# A nanobody interface, one substitution at a time

The target is a bacterial large polyvalent protein associated domain-containing protein, or possibly one domain of it: MMYPYMTLADETEIVHSQIIEKDGMRKVIVNFERPTEDGFDSARCELPDYKWTERQGYSDEEIAMFEELLHNNAHLLYRYAENGGIQIA

The starting binder is a nanobody (VHH) of 120 residues: QVQLVESGGGMVQPGGSLRLSCAASGFKVRRHSMSWVRRAPGKGPEWVSTIMRVRGFTDYADSVKGRFTISRDNAKNTLYLQMNSLKPEDTALYYCAKQKTMYRGDYDYWGQGTQVTVSS

The site lies mostly on the target's strands, where acidic Glu13, Glu33 and Glu54 mix with nonpolar Pro4, Val15, Pro35 and Phe40. The nanobody meets it with all three binding loops, CDR1, CDR2 and CDR3. Numbering is sequential along each chain and follows no antibody scheme.

All structures and outcomes here come from computation, with no affinity measured. Each step makes one substitution in the parent, the best design so far, and is compared with it.

## The CDR3 loop

Problem 1: What does p.Arg104Leu do by removing a positive charge from CDR3?

Solution: It comes out behind in the prediction and is dropped. Neither arginine nor leucine holds a steady contact with the target, so the contacts do not explain the loss.

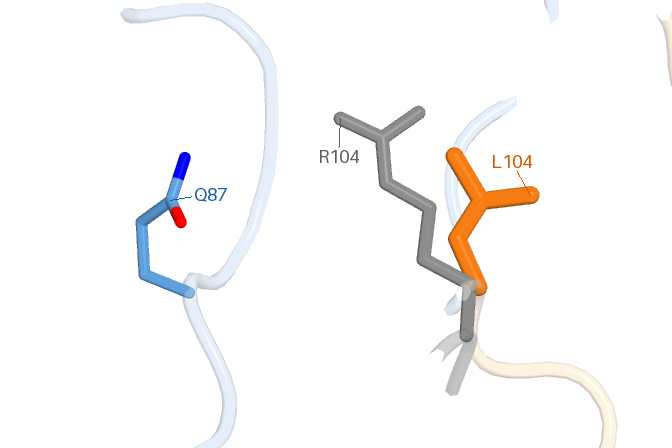
The p.Arg104Leu substitution near target Gln87, with the old side chain gray, the new one orange and the target blue. Here and below, any dashes link polar atoms that lie close in one sampled model; a bond that most other predictions lack is treated as absent in the text.

Problem 2: How does p.Met102Leu, an exchange of nonpolar side chains in CDR3, fare?

Solution: The predicted effect is strongly negative, and methionine stays. Binder Met102 rests against target Pro4, Met6 and Glu13, while the leucine variant cannot be placed with confidence. Methionine is unbranched and flexible, and may follow a surface that forked leucine cannot.

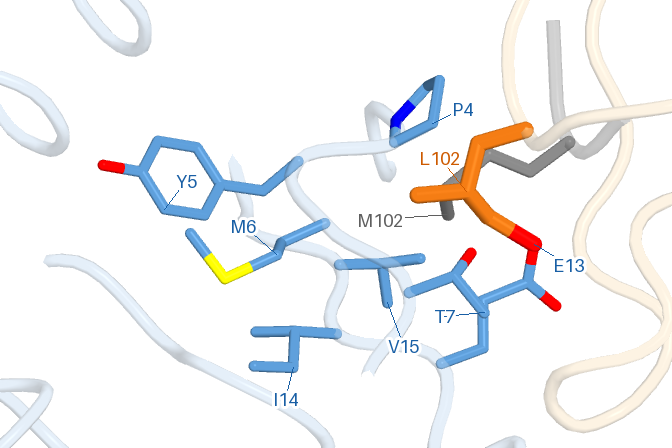
A view of p.Met102Leu with target Pro4 to Thr7 and Glu13 to Val15.

## Arginines in CDR2 and CDR1

Problem 3: What happens when p.Arg53His puts a small ring into CDR2?

Solution: The variant falls far behind in the prediction and is discarded. Binder Arg53 forms a salt bridge with target Glu13, hydrogen-bonds to the Glu11 backbone and lies against Glu13 and Pro35. Histidine yields no reliable model of the complex. Shorter and mostly neutral, it probably lacks the reach and charge for those jobs.

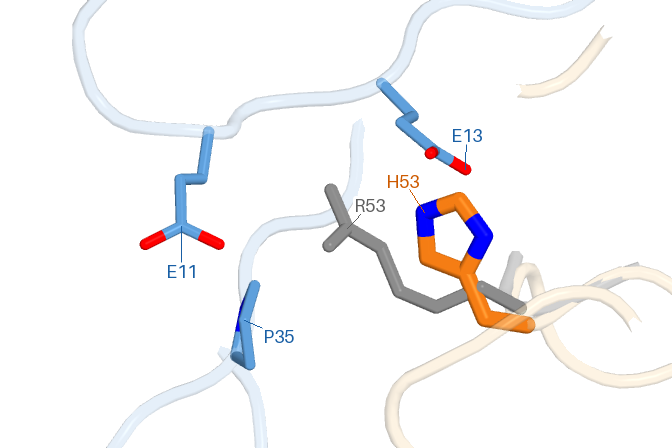
The p.Arg53His variant laid onto the parent's pose, beside target Glu11, Glu13 and Pro35.

Problem 4: How does the design respond when p.Arg30Gly removes a CDR1 side chain?

Solution: The predicted effect is negative, so the parent stands. Binder Arg30 pairs its charge with target Glu33 and leans on Phe40. Glycine only grazes Phe40, and the missing salt bridge and packing likely account for the cost.

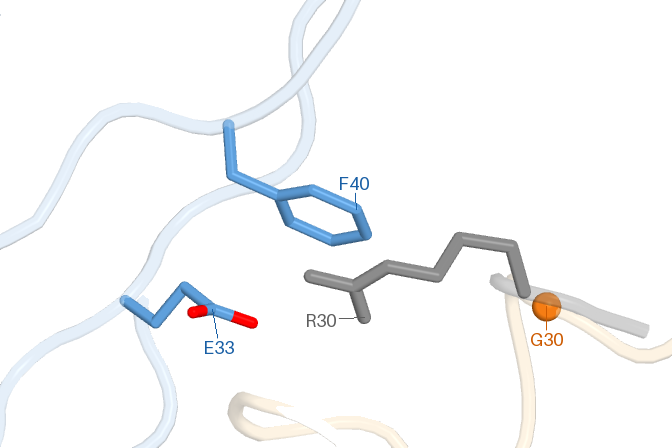
The site of p.Arg30Gly, with target Glu33 and Phe40.

Problem 5: What does p.Arg53Asn do with a polar amide in CDR2?

Solution: It lands far behind in the prediction, and arginine is retained. The model no longer settles on a dependable placement. Asparagine can donate hydrogen bonds, but it cannot form a salt bridge with target Glu13 and is probably too short to reach the Glu11 backbone.

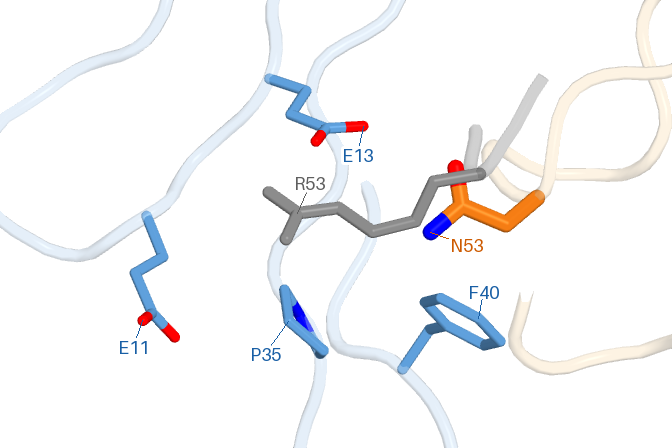
A close-up of p.Arg53Asn among target Glu11, Glu13, Pro35 and Phe40.

## CDR2 against the strands

Problem 6: What follows when p.Val54Ile adds one carbon to CDR2?

Solution: This variant comes out ahead in the prediction and becomes the parent. Binder Val54 touches target Glu13, Val15 and Glu33, and isoleucine keeps them while reaching Asn31 and Phe32. Both side chains branch next to the backbone, so the extra carbon plausibly fills spare room without upsetting the fit.

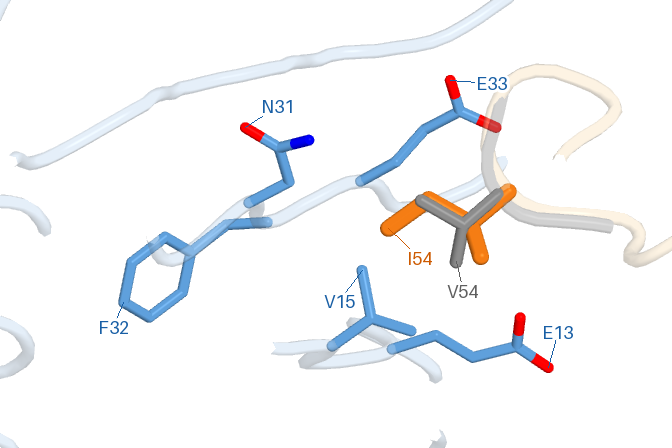
The p.Val54Ile substitution with target Glu13, Val15, Asn31, Phe32 and Glu33.

Problem 7: How does p.Phe57Asn, trading a CDR2 ring for an amide, compare with the new parent?

Solution: Its predicted effect is strongly negative, and phenylalanine remains. Binder Phe57 spans target Met2, Val15 and Asn31, whereas asparagine reaches only Met2. The broad ring probably shields nonpolar surface that a small polar group leaves uncovered.

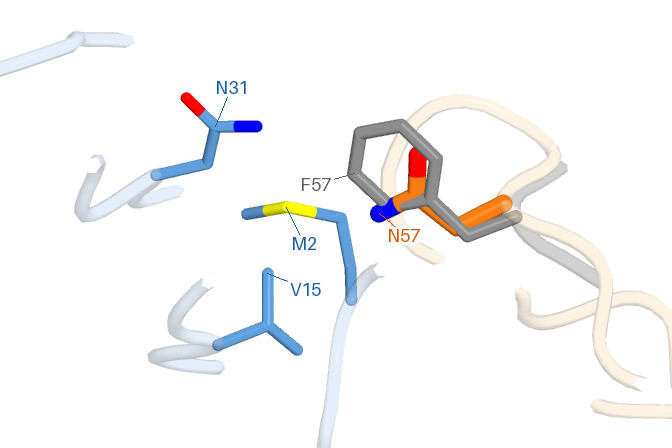
Target Met2, Val15 and Asn31 around the binder's p.Phe57Asn.

## Around target Pro4 and Phe40

Problem 8: What comes of shortening a CDR3 side chain with p.Met102Val?

Solution: The design ends up far behind in the prediction and is set aside. In this parent, binder Met102 touches target Pro4 and Glu13, and so does valine. Elsewhere, binder Ile54 loses target Glu13 while binder Met52 gains target Met2. That suggests a shift in seating, though it only partly explains so large a loss.

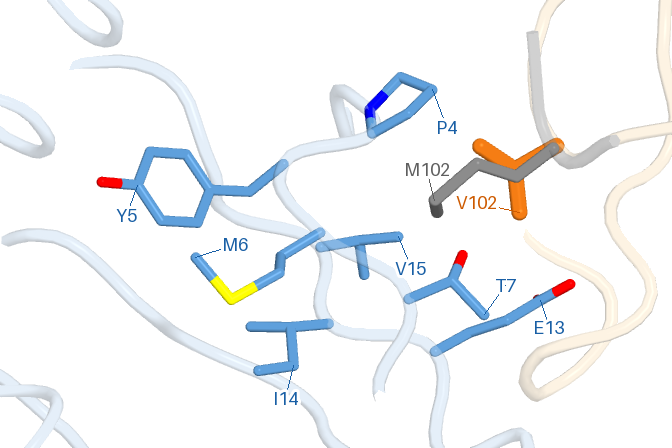
A view of p.Met102Val with target residues including Pro4, Met6 and Glu13.

Problem 9: What happens when p.Arg30Tyr brings an aromatic ring to CDR1?

Solution: The predicted effect is strongly negative, leaving the parent unchanged. Tyrosine gives up arginine's hold on target Glu33 and Phe40 and finds no lasting partner. Binder Ile54 also leaves target Glu13, Val15 and Asn31 for Phe40. Binder Met52 picks up target Val15, but binder Arg55 nears the like-charged target Arg44. The disturbance seems to spread into CDR2, perhaps explaining why it costs more than glycine does.

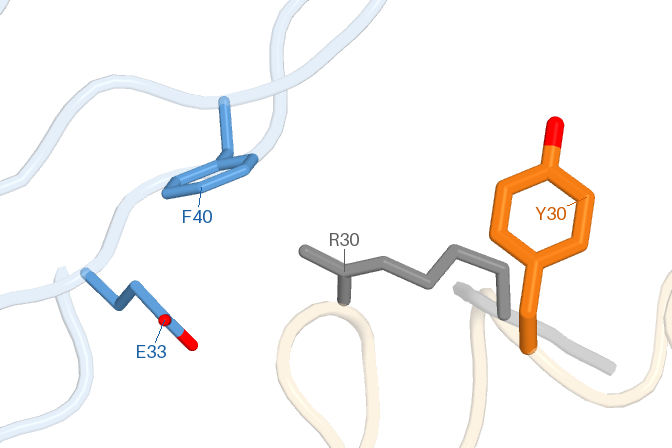
The p.Arg30Tyr substitution beside target Glu33 and Phe40.

Problem 10: One position along CDR1, how does p.Arg31Thr do?

Solution: It comes out behind in the prediction and is not kept. Binder Arg31 hydrogen-bonds to the backbone of target Thr36, while threonine makes no persistent contact. Its hydroxyl probably sits on too short a side chain to reach that target loop.

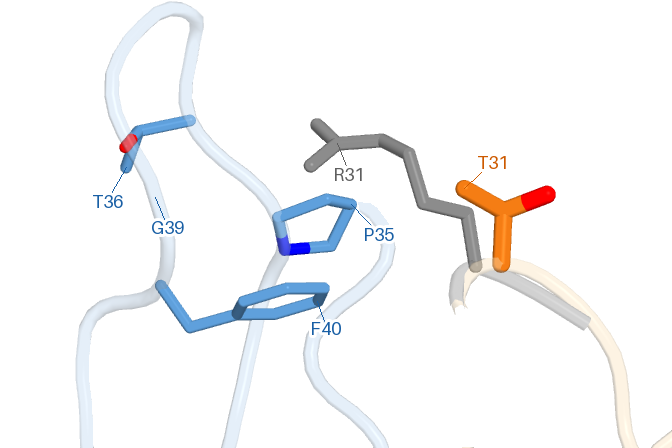
The site of p.Arg31Thr, with target Pro35, Thr36, Gly39 and Phe40.

Problem 11: What does a larger CDR2 side chain bring in p.Ile54Phe?

Solution: The predicted effect is large and negative, so isoleucine stays. Of isoleucine's target partners, phenylalanine keeps only Glu33, trading Glu13, Val15, Asn31 and Phe32 for Pro35 and Phe40. Binder Arg30 loses its salt bridge to target Glu33 and its contact with Phe40. The ring appears too bulky for the original niche and may displace that arginine.

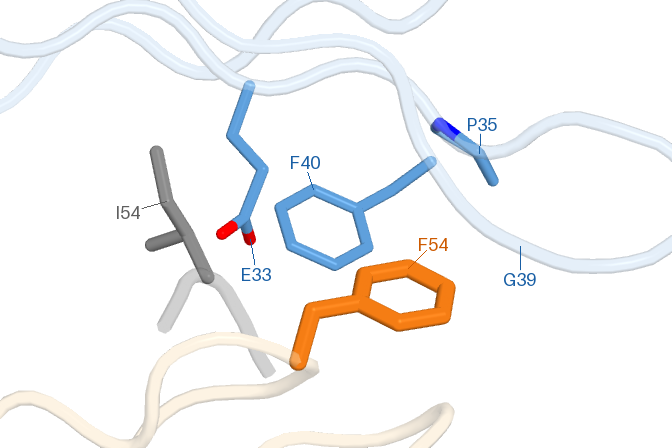
The p.Ile54Phe substitution with the parent laid onto the new pose, near target Glu33, Pro35, Gly39 and Phe40.

Problem 12: How does p.Met102Ala, which leaves just a methyl group at this CDR3 position, turn out?

Solution: It finishes far behind in the prediction and is dropped. Alanine still touches target Pro4 but loses Glu13. Taken with leucine and valine, this suggests that the position needs both length and an unbranched shape.

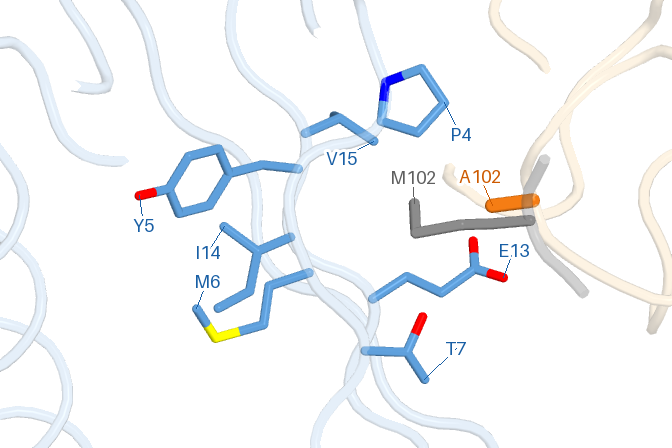
A close-up of p.Met102Ala with target Pro4 to Thr7 and Glu13 to Val15.

## Arginines across the three loops

Problem 13: What is the effect of p.Arg31Trp in CDR1?

Solution: It is strongly negative in the prediction, and arginine stays. The parent's hydrogen bond to target Thr36 gives way to a complex too uncertain to interpret. Tryptophan is large, but its rigid rings may be unable to aim a donor as flexible arginine can.

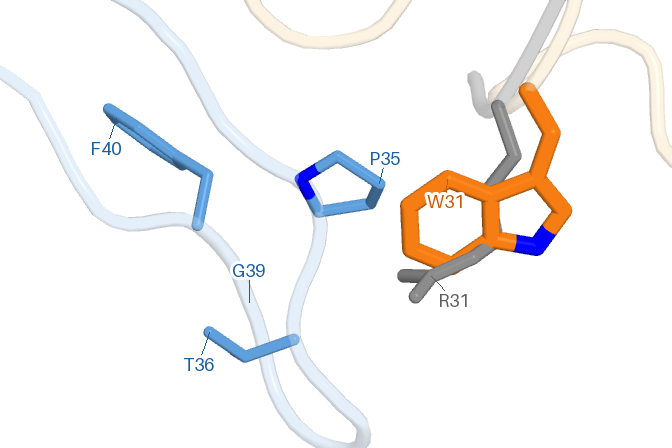
Target Pro35, Thr36, Gly39 and Phe40 around the binder's p.Arg31Trp.

Problem 14: Back in CDR3, where does p.Arg104Phe leave the design?

Solution: Far behind in the prediction, so the parent carries on. Neither side chain engages the target consistently, and again the contacts offer no explanation. Since leucine also loses, the position may prefer a charged or polar residue.

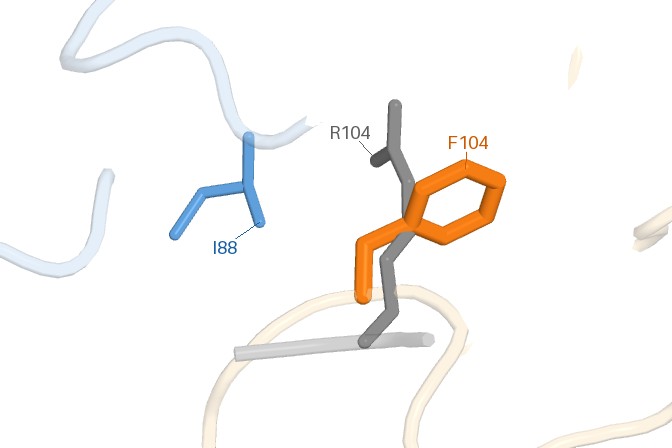
The p.Arg104Phe substitution near target Ile88.

Problem 15: What happens when p.Arg55Tyr swaps a CDR2 charge for a hydroxyl-bearing ring?

Solution: The predicted effect is positive, and Tyr55 joins Ile54 in the parent. Binder Arg55 offers a salt bridge to target Glu54. Tyrosine hydrogen-bonds to that glutamate instead, lies against target Asn31, Glu33, Ser42 and Glu54, and bonds through its own backbone to Glu33. Binder Arg53 also gains a salt bridge to target Glu33 and a hydrogen bond to its backbone. Broader packing with a polar link preserved probably drives the gain, and removing a positive charge near target Arg44 may help.

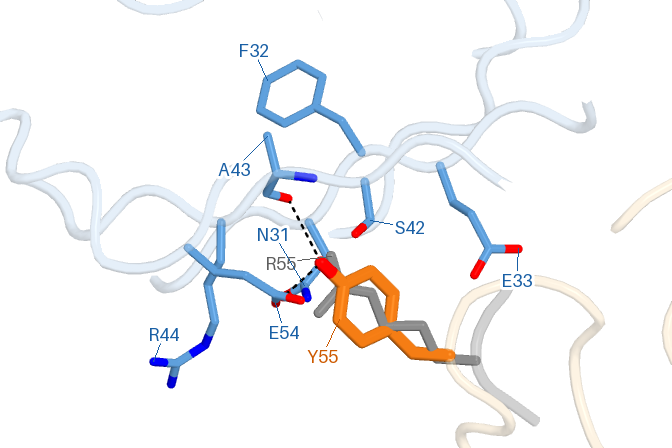
A view of p.Arg55Tyr with target residues including Asn31, Glu33, Ser42, Arg44 and Glu54.

Problem 16: How does this parent take p.Arg31Pro in CDR1?

Solution: The variant comes out far behind in the prediction and is discarded. Binder Arg31 now touches target Phe40 as well as bonding to Thr36, while the proline variant has no trustworthy placement. Proline cannot donate a hydrogen bond and restricts the backbone, so it may also distort the loop.

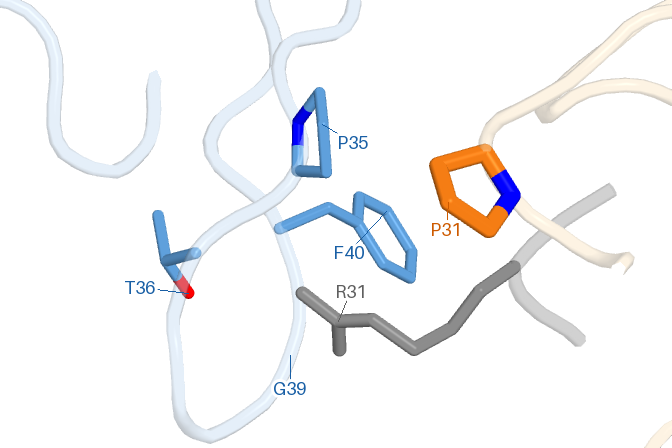
The site of p.Arg31Pro, with target Pro35, Thr36, Gly39 and Phe40.

Problem 17: What does a purely nonpolar side chain do in CDR2 with p.Arg53Leu?

Solution: The predicted effect is strongly negative, and the parent is kept. Binder Arg53 now bridges target Glu13 and Glu33, bonds to the backbones of Glu11 and Glu33, and rests on Glu13, Pro35 and Phe40. With leucine, the binder's position becomes uncertain. As with histidine and asparagine, lost length and charge are the likely cause.

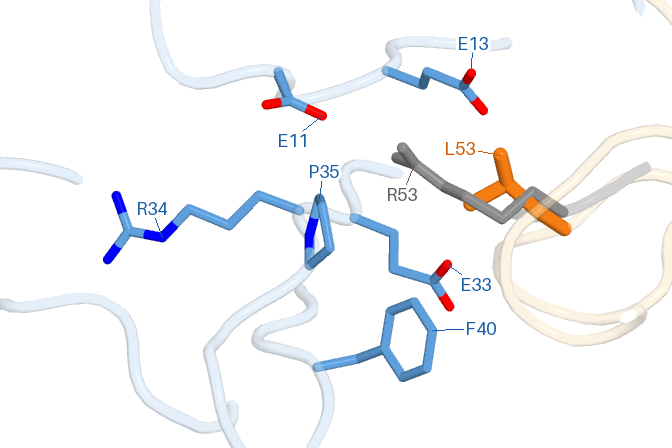
The p.Arg53Leu variant laid onto the parent's pose, with target residues including Glu11, Glu13, Glu33 and Phe40.

## The whole interface

The best design carries p.Val54Ile and p.Arg55Tyr and comes out far ahead of the start in the prediction, with a confidently modelled interface.

Its sequence is: QVQLVESGGGMVQPGGSLRLSCAASGFKVRRHSMSWVRRAPGKGPEWVSTIMRIYGFTDYADSVKGRFTISRDNAKNTLYLQMNSLKPEDTALYYCAKQKTMYRGDYDYWGQGTQVTVSS

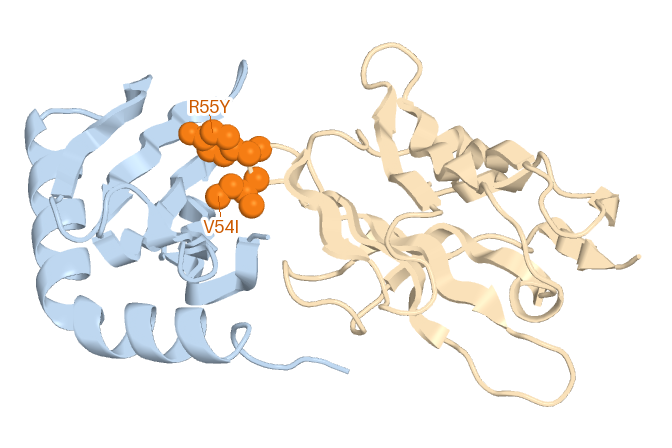
The final complex, with the target pale blue, the binder pale orange, and binder Ile54 and Tyr55 as orange spheres.

The predictions favor a binder centered on CDR2. Position 53 needs arginine's reach and charge to meet target Glu13 and Glu33. Position 54 suits a medium, branched nonpolar residue, with isoleucine the best tried. Position 55 benefits from a ring that can also hydrogen-bond to target Glu54, and position 57 from a ring covering target Met2, Val15 and Asn31.

Around that core, they favor arginines at binder positions 30 and 31, reaching target Glu33 and the Thr36 backbone respectively, and flexible methionine at 102 against target Pro4 and Glu13. Binder Met52, Asp59 and Tyr103 also touch the target but are untested.

On this computed evidence, avoid replacing binder arginines 30, 31 and 53, forcing a bulky ring into 54, shrinking 57, or shortening or branching 102. Nonpolar replacements for binder Arg104 are also disfavored, even though it has no steady partner on the target.